Biochemist: An arginine on a helix, with a long greasy stem and a charged tip, marks this site on an HdeA/HdeB family protein.

The target is: MQTKLIIVLVTLACATLPAEAARLTVDDKASLWPRASATDKIDFSTRMGRAFHTLSPKLDAAYFMRCLEETANIGDTKDLRLEEMVRTCISLVRDEAE

The starting antibody Fv is: VH: QVQLQQSGPRLVRPSQTLSLTCAISGDSISNLFHEWSWIRQSPSRGLEWLGRTFTWLGWMDDYAVSVKSRITVNPDTSRNQFTLQLNSVTPEDTALYYCARRGFDDDDADNYKFYWGQGTLVTVSS VL: QSALTQPASVSGSPGQSITISCTGTSSNPLDGDYVSWYQQHPDKAPKVLLYETVWVSSGVSSRFSGSKSGNTASLTISGLQAEDQADYHCSSQDEGKLWVFGGGTKLTVL

Here is the predicted structure of the unmutated complex.
Amino acid sequence: MQTKLIIVLVTLACATLPAEAARLTVDDKASLWPRASATDKIDFSTRMGRAFHTLSPKLDAAYFMRCLEETANIGDTKDLRLEEMVRTCISLVRDEAE
Amino acid sequence: QVQLQQSGPRLVRPSQTLSLTCAISGDSISNLFHEWSWIRQSPSRGLEWLGRTFTWLGWMDDYAVSVKSRITVNPDTSRNQFTLQLNSVTPEDTALYYCARRGFDDDDADNYKFYWGQGTLVTVSS
Amino acid sequence: QSALTQPASVSGSPGQSITISCTGTSSNPLDGDYVSWYQQHPDKAPKVLLYETVWVSSGVSSRFSGSKSGNTASLTISGLQAEDQADYHCSSQDEGKLWVFGGGTKLTVL
């Protein structure tokens, strides 16, 4: 009887508070990127691709995923936000088009 | 709430420079996702995009070919506004001028939005 | 004239569906471009209805829908209502291309 009540309470708690998956935003610290899940990285990269694809067809989800993976592991990122990383990735495409 | 408030003269003489200002409230001109444009509308040409300014690592501009030799769009981050400068105007530049912002909010997966200024009818006439 | 071709006018009765076309030209082909649609009531600025050809802007009725096939994009308005009477514009843009507009279509609701 007590075990069934414990199971019900745990289930209810889990049902009411799915941990809000920490959706990455451009305001987040760049240092979160290496520790983020593949799902969170894909979600963020997809949103960036949608935001900038009309500026360049090269700016798609796959590009942002590769660029952020490559740039998040380079240099000191402790003071950077994902916004700066995204701006860098966009700028790299623009420079190639020269 | 995002608002774009336009100001500038409504009458400009041929060969002079048309200058208009667009003041931004409820948003930052430096927002990563947003670009800032000037668009005009006339009965003979309909809607015509003139140019934009936006920032990634530095300020960038794109201009319509038809006006590229005469146009400048300048951001002003200290006043949170941007300006249109169109040199050497002719009566063919008479139009209703709009400033506009387009772009996504990064936190809302389905909101690509345009915000438009109120419009400024500019007459180019002697 | 305009960079994209739209019919000058379209009419329909309340409750009907209507479609407004936007066709590329030789100098401004639409194939491969994203298309946006705007509604403009008299004496007001245009309001975006759709972007990226098919996506309905936030706060816009689901009665508006878009499609593109080859060089022609289409705006469809289902369940036509009196407040839909307005001018409708299309635009296109992609990398390296100018942002261009159609000539506009006047929709009359009978």
């Amino acid at each position: 009887m007590q075990t069934k009540l414990i199971i019900v309470l745990v289930t209810l708690a889990c049902a009411t508070l799915p941990a809000e998956a920490a959706r990455l935003t451009v305001d987040d610290k760049a240092s979160l990127w290496p520790r983020a899940s593949a799902t969170d990285k894909i979600d963020f990269s997809t949103r960036m691709g949608r935001a900038f694809h009309t500026l360049s067809p090269k700016l798609d989800a796959a590009y942002f995923m590769r660029c952020l993976e490559e740039t998040a592991n380079i240099g000191d990122t402790k003071d950077l936000r994902l916004e700066e990383m995204v701006r860098t990735c966009i700028s790299l495409v623009r420079d190639e088009a020269e | 709430q995002v608002q774009l408030q336009q100001s500038g003269p409504r009458l400009v003489r041929p060969s002079q420079t048309l200058s208009l200002t667009c003041a931004i409230s409820g948003d930052s001109i430096s927002n990563l996702f947003h670009e800032w444009s000037w668009i005009r509308q006339s009965p003979s040409r309909g809607l015509e995009w003139l140019g934009r300014t936006f920032t990634w690592l530095g300020w960038m501009d794109d201009y319509a070919v038809s006006v590229k030799s005469r146009i400048t769009v300048n951001p002003d981050t200290s006043r949170n506004q941007f300006t249109l400068q169109l040199n050497s105007v002719t009566p063919e530049d008479t139009a209703l001028y709009y400033c506009a912002r387009r772009g996504f909010d990064d936190d809302d997966a389905d909101n690509y939005k345009f915000y438009w200024g109120q419009g400024t009818l500019v007459t180019v006439s002697s | 004239q305009s960079a994209l071709t739209q019919p000058a006018s379209v009419s329909g009765s309340p409750g009907q569906s209507i479609t407004i076309s936007c066709t590329g030209t030789s100098s401004n082909p639409l194939d491969g471009d994203y298309v946006s649609w705007y509604q403009q009531h008299p004496d007001k600025a245009p309001k975006v209805l759709l972007y990226e050809t098919v996506w309905v802007s936030s706060g816009v009725s689901s009665r508006f829908s878009g499609s593109k096939s080859g060089n022609t994009a289409s705006l469809t308005i289902s369940g036509l209502q009196a407040e839909d009477q307005a001018d409708y514009h299309c635009s296109s843009q992609d990398e390296g291309k100018l942002w261009v507009f159609g000539g506009g279509t006047k929709l009359t609701v009978l």

Structural biologist: Every structure and outcome here is computed, with no measured affinity behind it. Numbering is sequential along each chain, and antibody residues are called heavy or light.

Biochemist: What happens in the first trial, heavy threonine 55 to leucine, in CDR-H2?

Structural biologist: The starting design cannot be placed reliably, so the threonine's contacts are unknown. The modelled interaction gets far stronger, and this becomes the running best. Leucine lies against target Arg87 and hydrogen-bonds to it through the backbone. Its nonpolar side chain probably suits the arginine's stem.

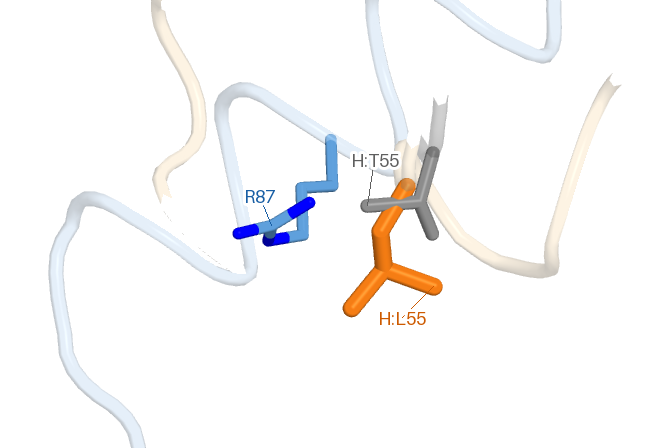
Heavy threonine 55 to leucine beside target Arg87, with the old side chain gray, the new orange and the target blue. Throughout, dashed lines are the polar contacts of just the one model drawn; the text goes by what most predictions agree on, which may be fewer bonds.

Biochemist: And light glutamine 93 to isoleucine, in CDR-L3?

Structural biologist: The glutamine grazes target Leu55. The mutation weakens the modelled interaction. Isoleucine rests on target Thr54, but heavy Asp107 loses target Thr25 and Val26, which may outweigh the gains.

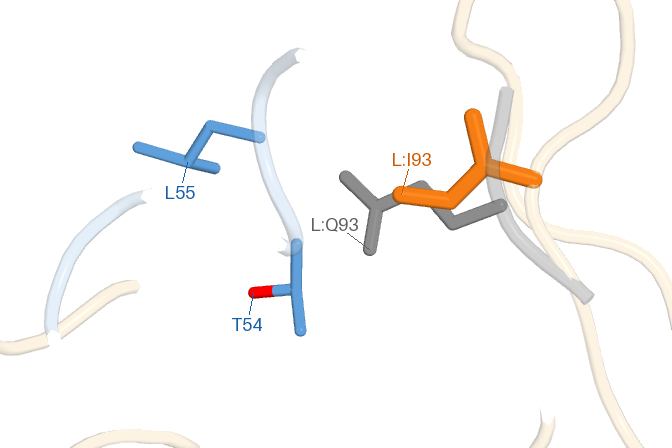
Light glutamine 93 to isoleucine near target Thr54 and Leu55, with the old binder overlaid on the new pose.

Biochemist: What about light tyrosine 34 to asparagine, in CDR-L1?

Structural biologist: The tyrosine hydrogen-bonds to target His53 and leans on Thr54. The modelled interaction gets weaker. Asparagine holds no lasting contact, probably because it is too short.

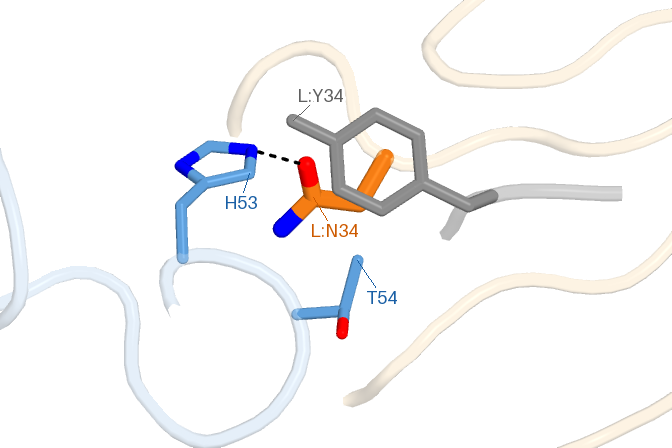
Light tyrosine 34 to asparagine, with target His53 and Thr54.

Biochemist: And light tyrosine 51 to asparagine, in the framework?

Structural biologist: This tyrosine only brushes target Arg50. The modelled interaction comes out much weaker. Asparagine has no stable target partner, while heavy Asp107 loses target Val26 and heavy Asp108 loses its salt bridge to target Arg23. The ring may help position CDR-H3.

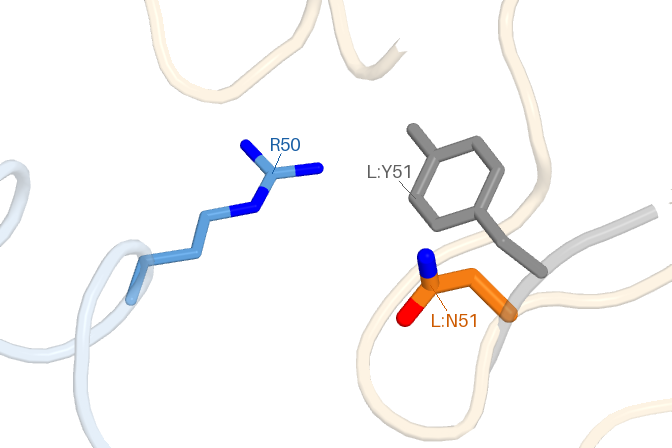
Light tyrosine 51 to asparagine, near target Arg50.

Biochemist: Within CDR-H3, what does heavy aspartate 110 to glycine do?

Structural biologist: The aspartate has no persistent target contact. Replacing it weakens the modelled interaction. Glycine has none either, and the same Arg23 salt bridge disappears, perhaps because glycine loosens the loop.

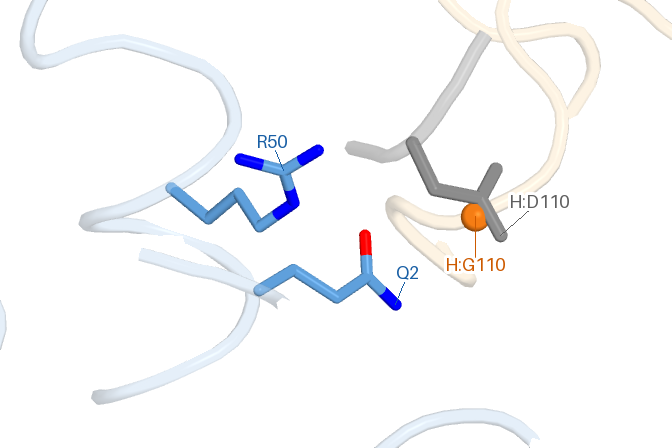
Heavy aspartate 110 to glycine, with target Gln2 and Arg50.

Biochemist: How does heavy leucine 32 to isoleucine fare, in CDR-H1?

Structural biologist: The leucine nestles against target Phe52, Glu83, Val86 and Arg87. The modelled interaction gets far weaker. Isoleucine touches the same residues, so the local contacts don't explain it. Losses elsewhere include the salt bridge from heavy Asp62 to target Arg94.

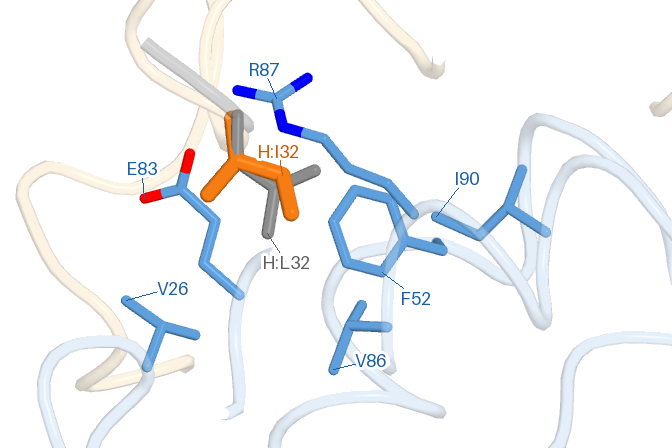
Heavy leucine 32 to isoleucine, among target Phe52, Glu83, Val86 and Arg87.

Biochemist: And next door, heavy phenylalanine 33 to valine?

Structural biologist: The ring sits against target Val26, Met48, Ala51 and Phe52. The modelled interaction weakens sharply, and no reliable pose remains. Valine is probably too small to cover this hydrophobic patch.

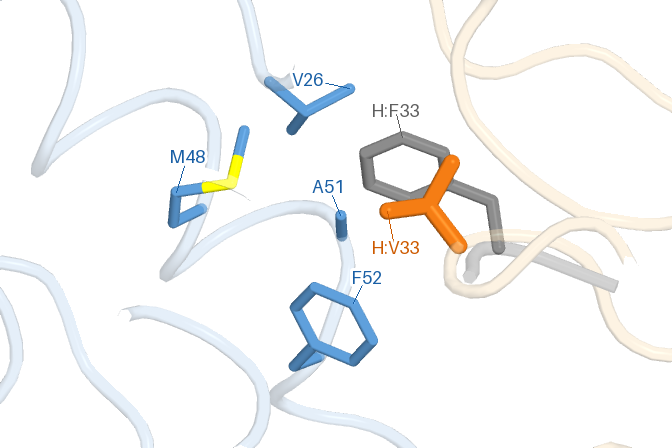
Heavy phenylalanine 33 to valine, with target Val26, Met48, Ala51 and Phe52.

Biochemist: What of heavy phenylalanine 104 to aspartate, in CDR-H3?

Structural biologist: This ring rests on target Ala51. The result is a weaker modelled interaction. Aspartate hardly reaches the alanine, and heavy Asp107 lets go of target Thr25 and Val26. A short, charged group seems a poor substitute for the ring's broad surface.

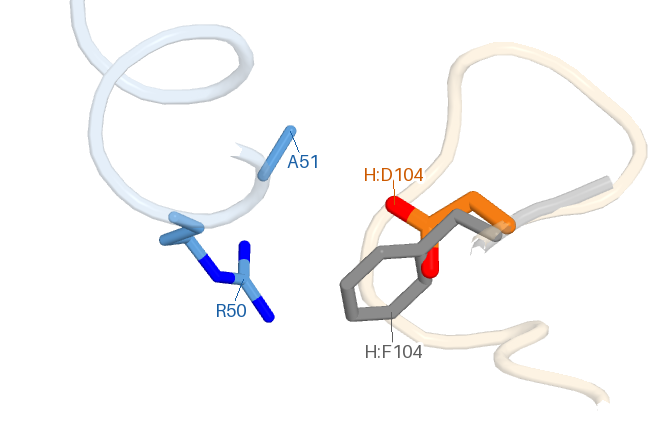
Heavy phenylalanine 104 to aspartate, beside target Arg50 and Ala51.

Biochemist: And heavy serine 30 to arginine, in CDR-H1?

Structural biologist: The serine's backbone hydrogen-bonds to target Arg87. The modelled interaction gets weaker. Arginine keeps that bond, but CDR-H3 loses contacts with target Arg23, Val26 and Arg47. Nothing local explains why.

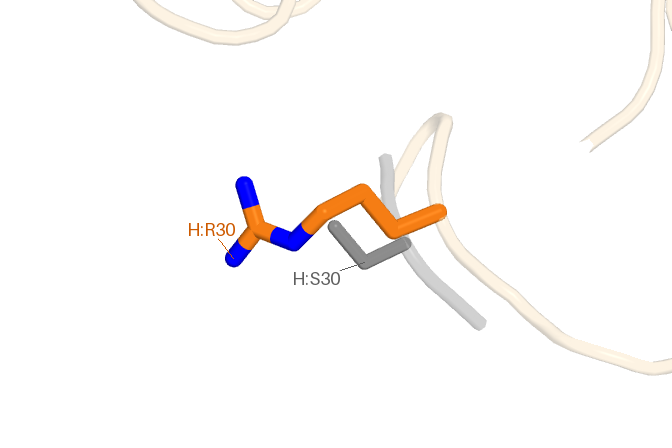
Heavy serine 30 to arginine, with no target residue close enough to draw.

Biochemist: What does light tyrosine 34 to histidine give?

Structural biologist: The running best still has the tyrosine, touching target His53 and Thr54. With histidine, the modelled interaction is far weaker. Like asparagine, it keeps neither contact, and light Glu52 slips off target Thr54. Tyrosine's reach and hydroxyl may both matter.

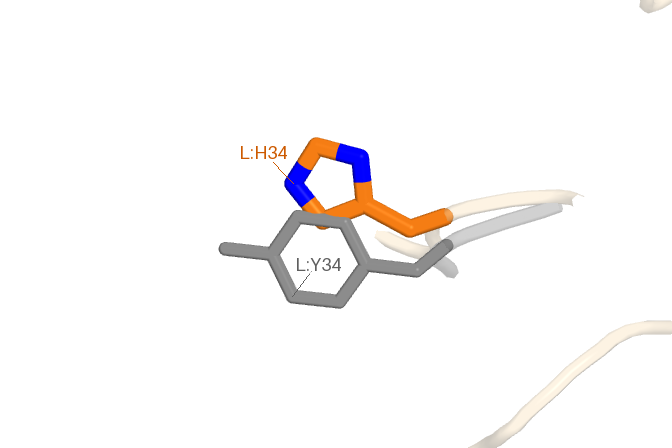
Light tyrosine 34 to histidine, with the old binder overlaid on the new pose and no target residue near enough to draw.

Biochemist: How about heavy tryptophan 56 to leucine, in CDR-H2?

Structural biologist: The tryptophan contacts target Leu55, Ile90 and Arg94, and its backbone hydrogen-bonds to Arg87. The modelled interaction gets stronger, so the mutation joins the running best. Leucine retains only the Ile90 contact. The contacts don't explain the gain, though the bulky ring may have crowded the interface.

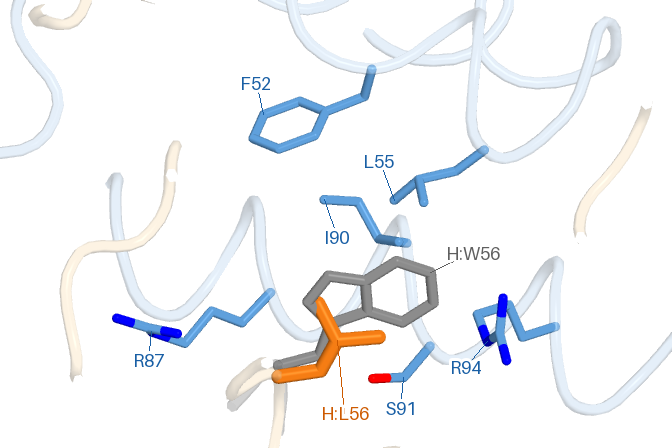
Heavy tryptophan 56 to leucine, among target Leu55, Arg87, Ile90 and Arg94.

Biochemist: On that background, what about heavy phenylalanine 104 to leucine?

Structural biologist: The ring now lies on target Arg50 and Ala51. The modelled interaction becomes much weaker. Leucine just skims Ala51, the pose shifts, and heavy Ala109 loses its packing against target Arg47 and Arg50. With the aspartate trial, this suggests that the ring's size and shape matter beyond its hydrophobicity.

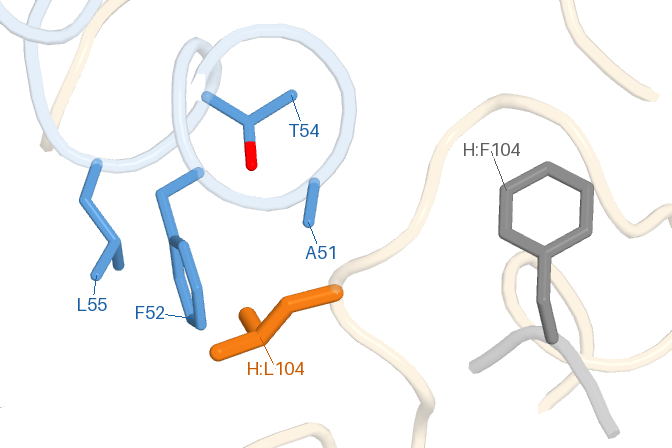
Heavy phenylalanine 104 to leucine near target Ala51 and Phe52, with the old binder overlaid on the new pose.

Biochemist: And heavy leucine 56 to serine?

Structural biologist: The leucine touches target Ile90. The modelled interaction strengthens, and serine is carried forward. It keeps that contact and hydrogen-bonds to target Ser91, as does the backbone of heavy Leu57. Heavy Arg52 also reaches target Thr54 and Leu55. A small polar residue probably lets the loop settle against the helix.

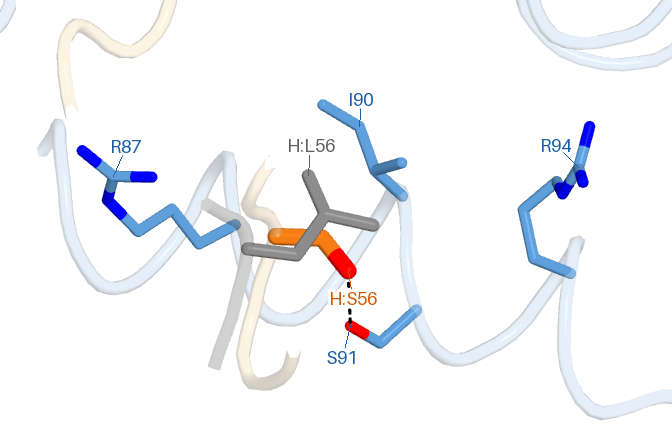
Heavy leucine 56 to serine, with target Arg87, Ile90, Ser91 and Arg94.

Biochemist: What follows from heavy leucine 32 to glutamine?

Structural biologist: Here the leucine contacts target Val26, Phe52, Glu83, Val86 and Arg87. The modelled interaction gets far weaker. Glutamine keeps only Val26 and Glu83, and heavy Ser56 loses target Ile90. Since isoleucine also fares badly, this pocket seems to need leucine's shape as well as its nonpolar character.

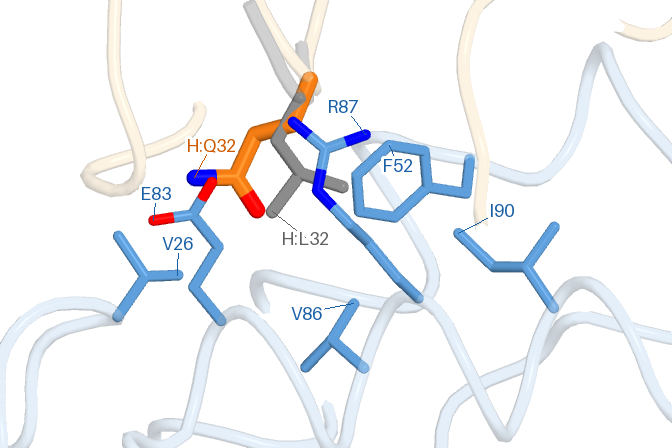
Heavy leucine 32 to glutamine, among target Val26, Phe52, Glu83, Val86 and Arg87.

Biochemist: And light glutamine 93 to tyrosine?

Structural biologist: The glutamine now rests on target Thr54 and hydrogen-bonds to its backbone. The modelled interaction is essentially unchanged, so glutamine stays. Tyrosine keeps the packing without the bond, and a new contact from light Trp99 to that threonine may compensate.

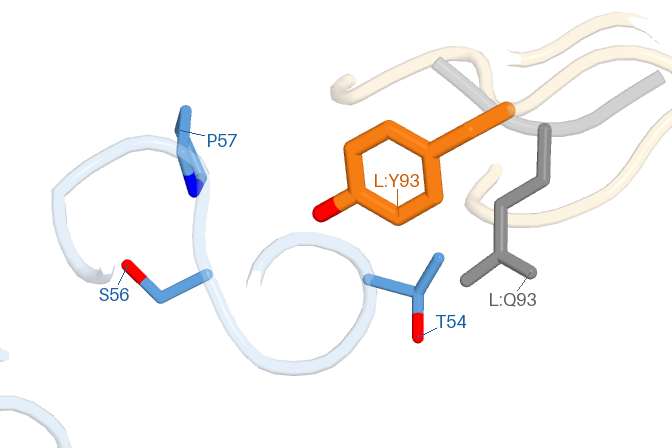
Light glutamine 93 to tyrosine, near target Thr54, Ser56 and Pro57.

Biochemist: Which design is best overall?

Structural biologist: The one carrying heavy Leu55 and Ser56. Its predicted pose is confident, and its modelled interaction is far stronger than the starting design's.

Its sequence is: VH: QVQLQQSGPRLVRPSQTLSLTCAISGDSISNLFHEWSWIRQSPSRGLEWLGRTFLSLGWMDDYAVSVKSRITVNPDTSRNQFTLQLNSVTPEDTALYYCARRGFDDDDADNYKFYWGQGTLVTVSS VL: QSALTQPASVSGSPGQSITISCTGTSSNPLDGDYVSWYQQHPDKAPKVLLYETVWVSSGVSSRFSGSKSGNTASLTISGLQAEDQADYHCSSQDEGKLWVFGGGTKLTVL

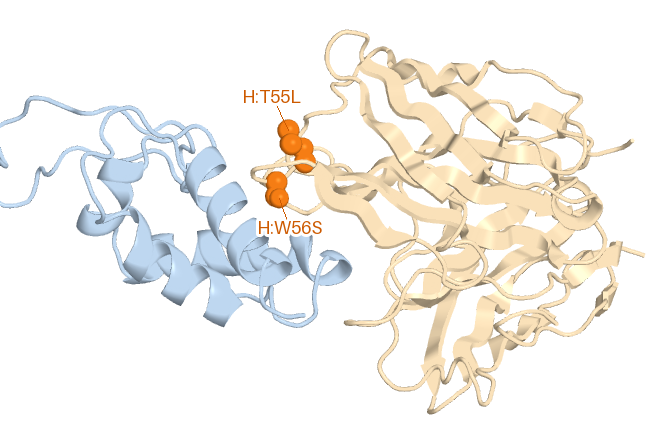
The final complex, with the target pale blue, the binder pale orange and side chains that differ from the start as orange spheres.

Biochemist: So what does this target want from a binder?

Structural biologist: The predictions favor heavy Leu32 and Phe33 on the hydrophobic patch around target Phe52, and the ring of heavy Phe104 over target Arg50 and Ala51. In CDR-H2, they favor nonpolar heavy Leu55 against target Arg87 and small, polar heavy Ser56 beside target Ser91. Around these, heavy Asp62, heavy Asp108 and light Glu52 form salt bridges with target Arg94, Arg23 and Arg50, respectively.

They also favor keeping light Tyr34 and Tyr51, with glutamine or tyrosine rather than isoleucine at light 93. They argue against bulk at heavy 56, arginine at heavy 30, glycine at heavy 110, smaller replacements for heavy Phe33 or Phe104, and even a change of branching at heavy 32.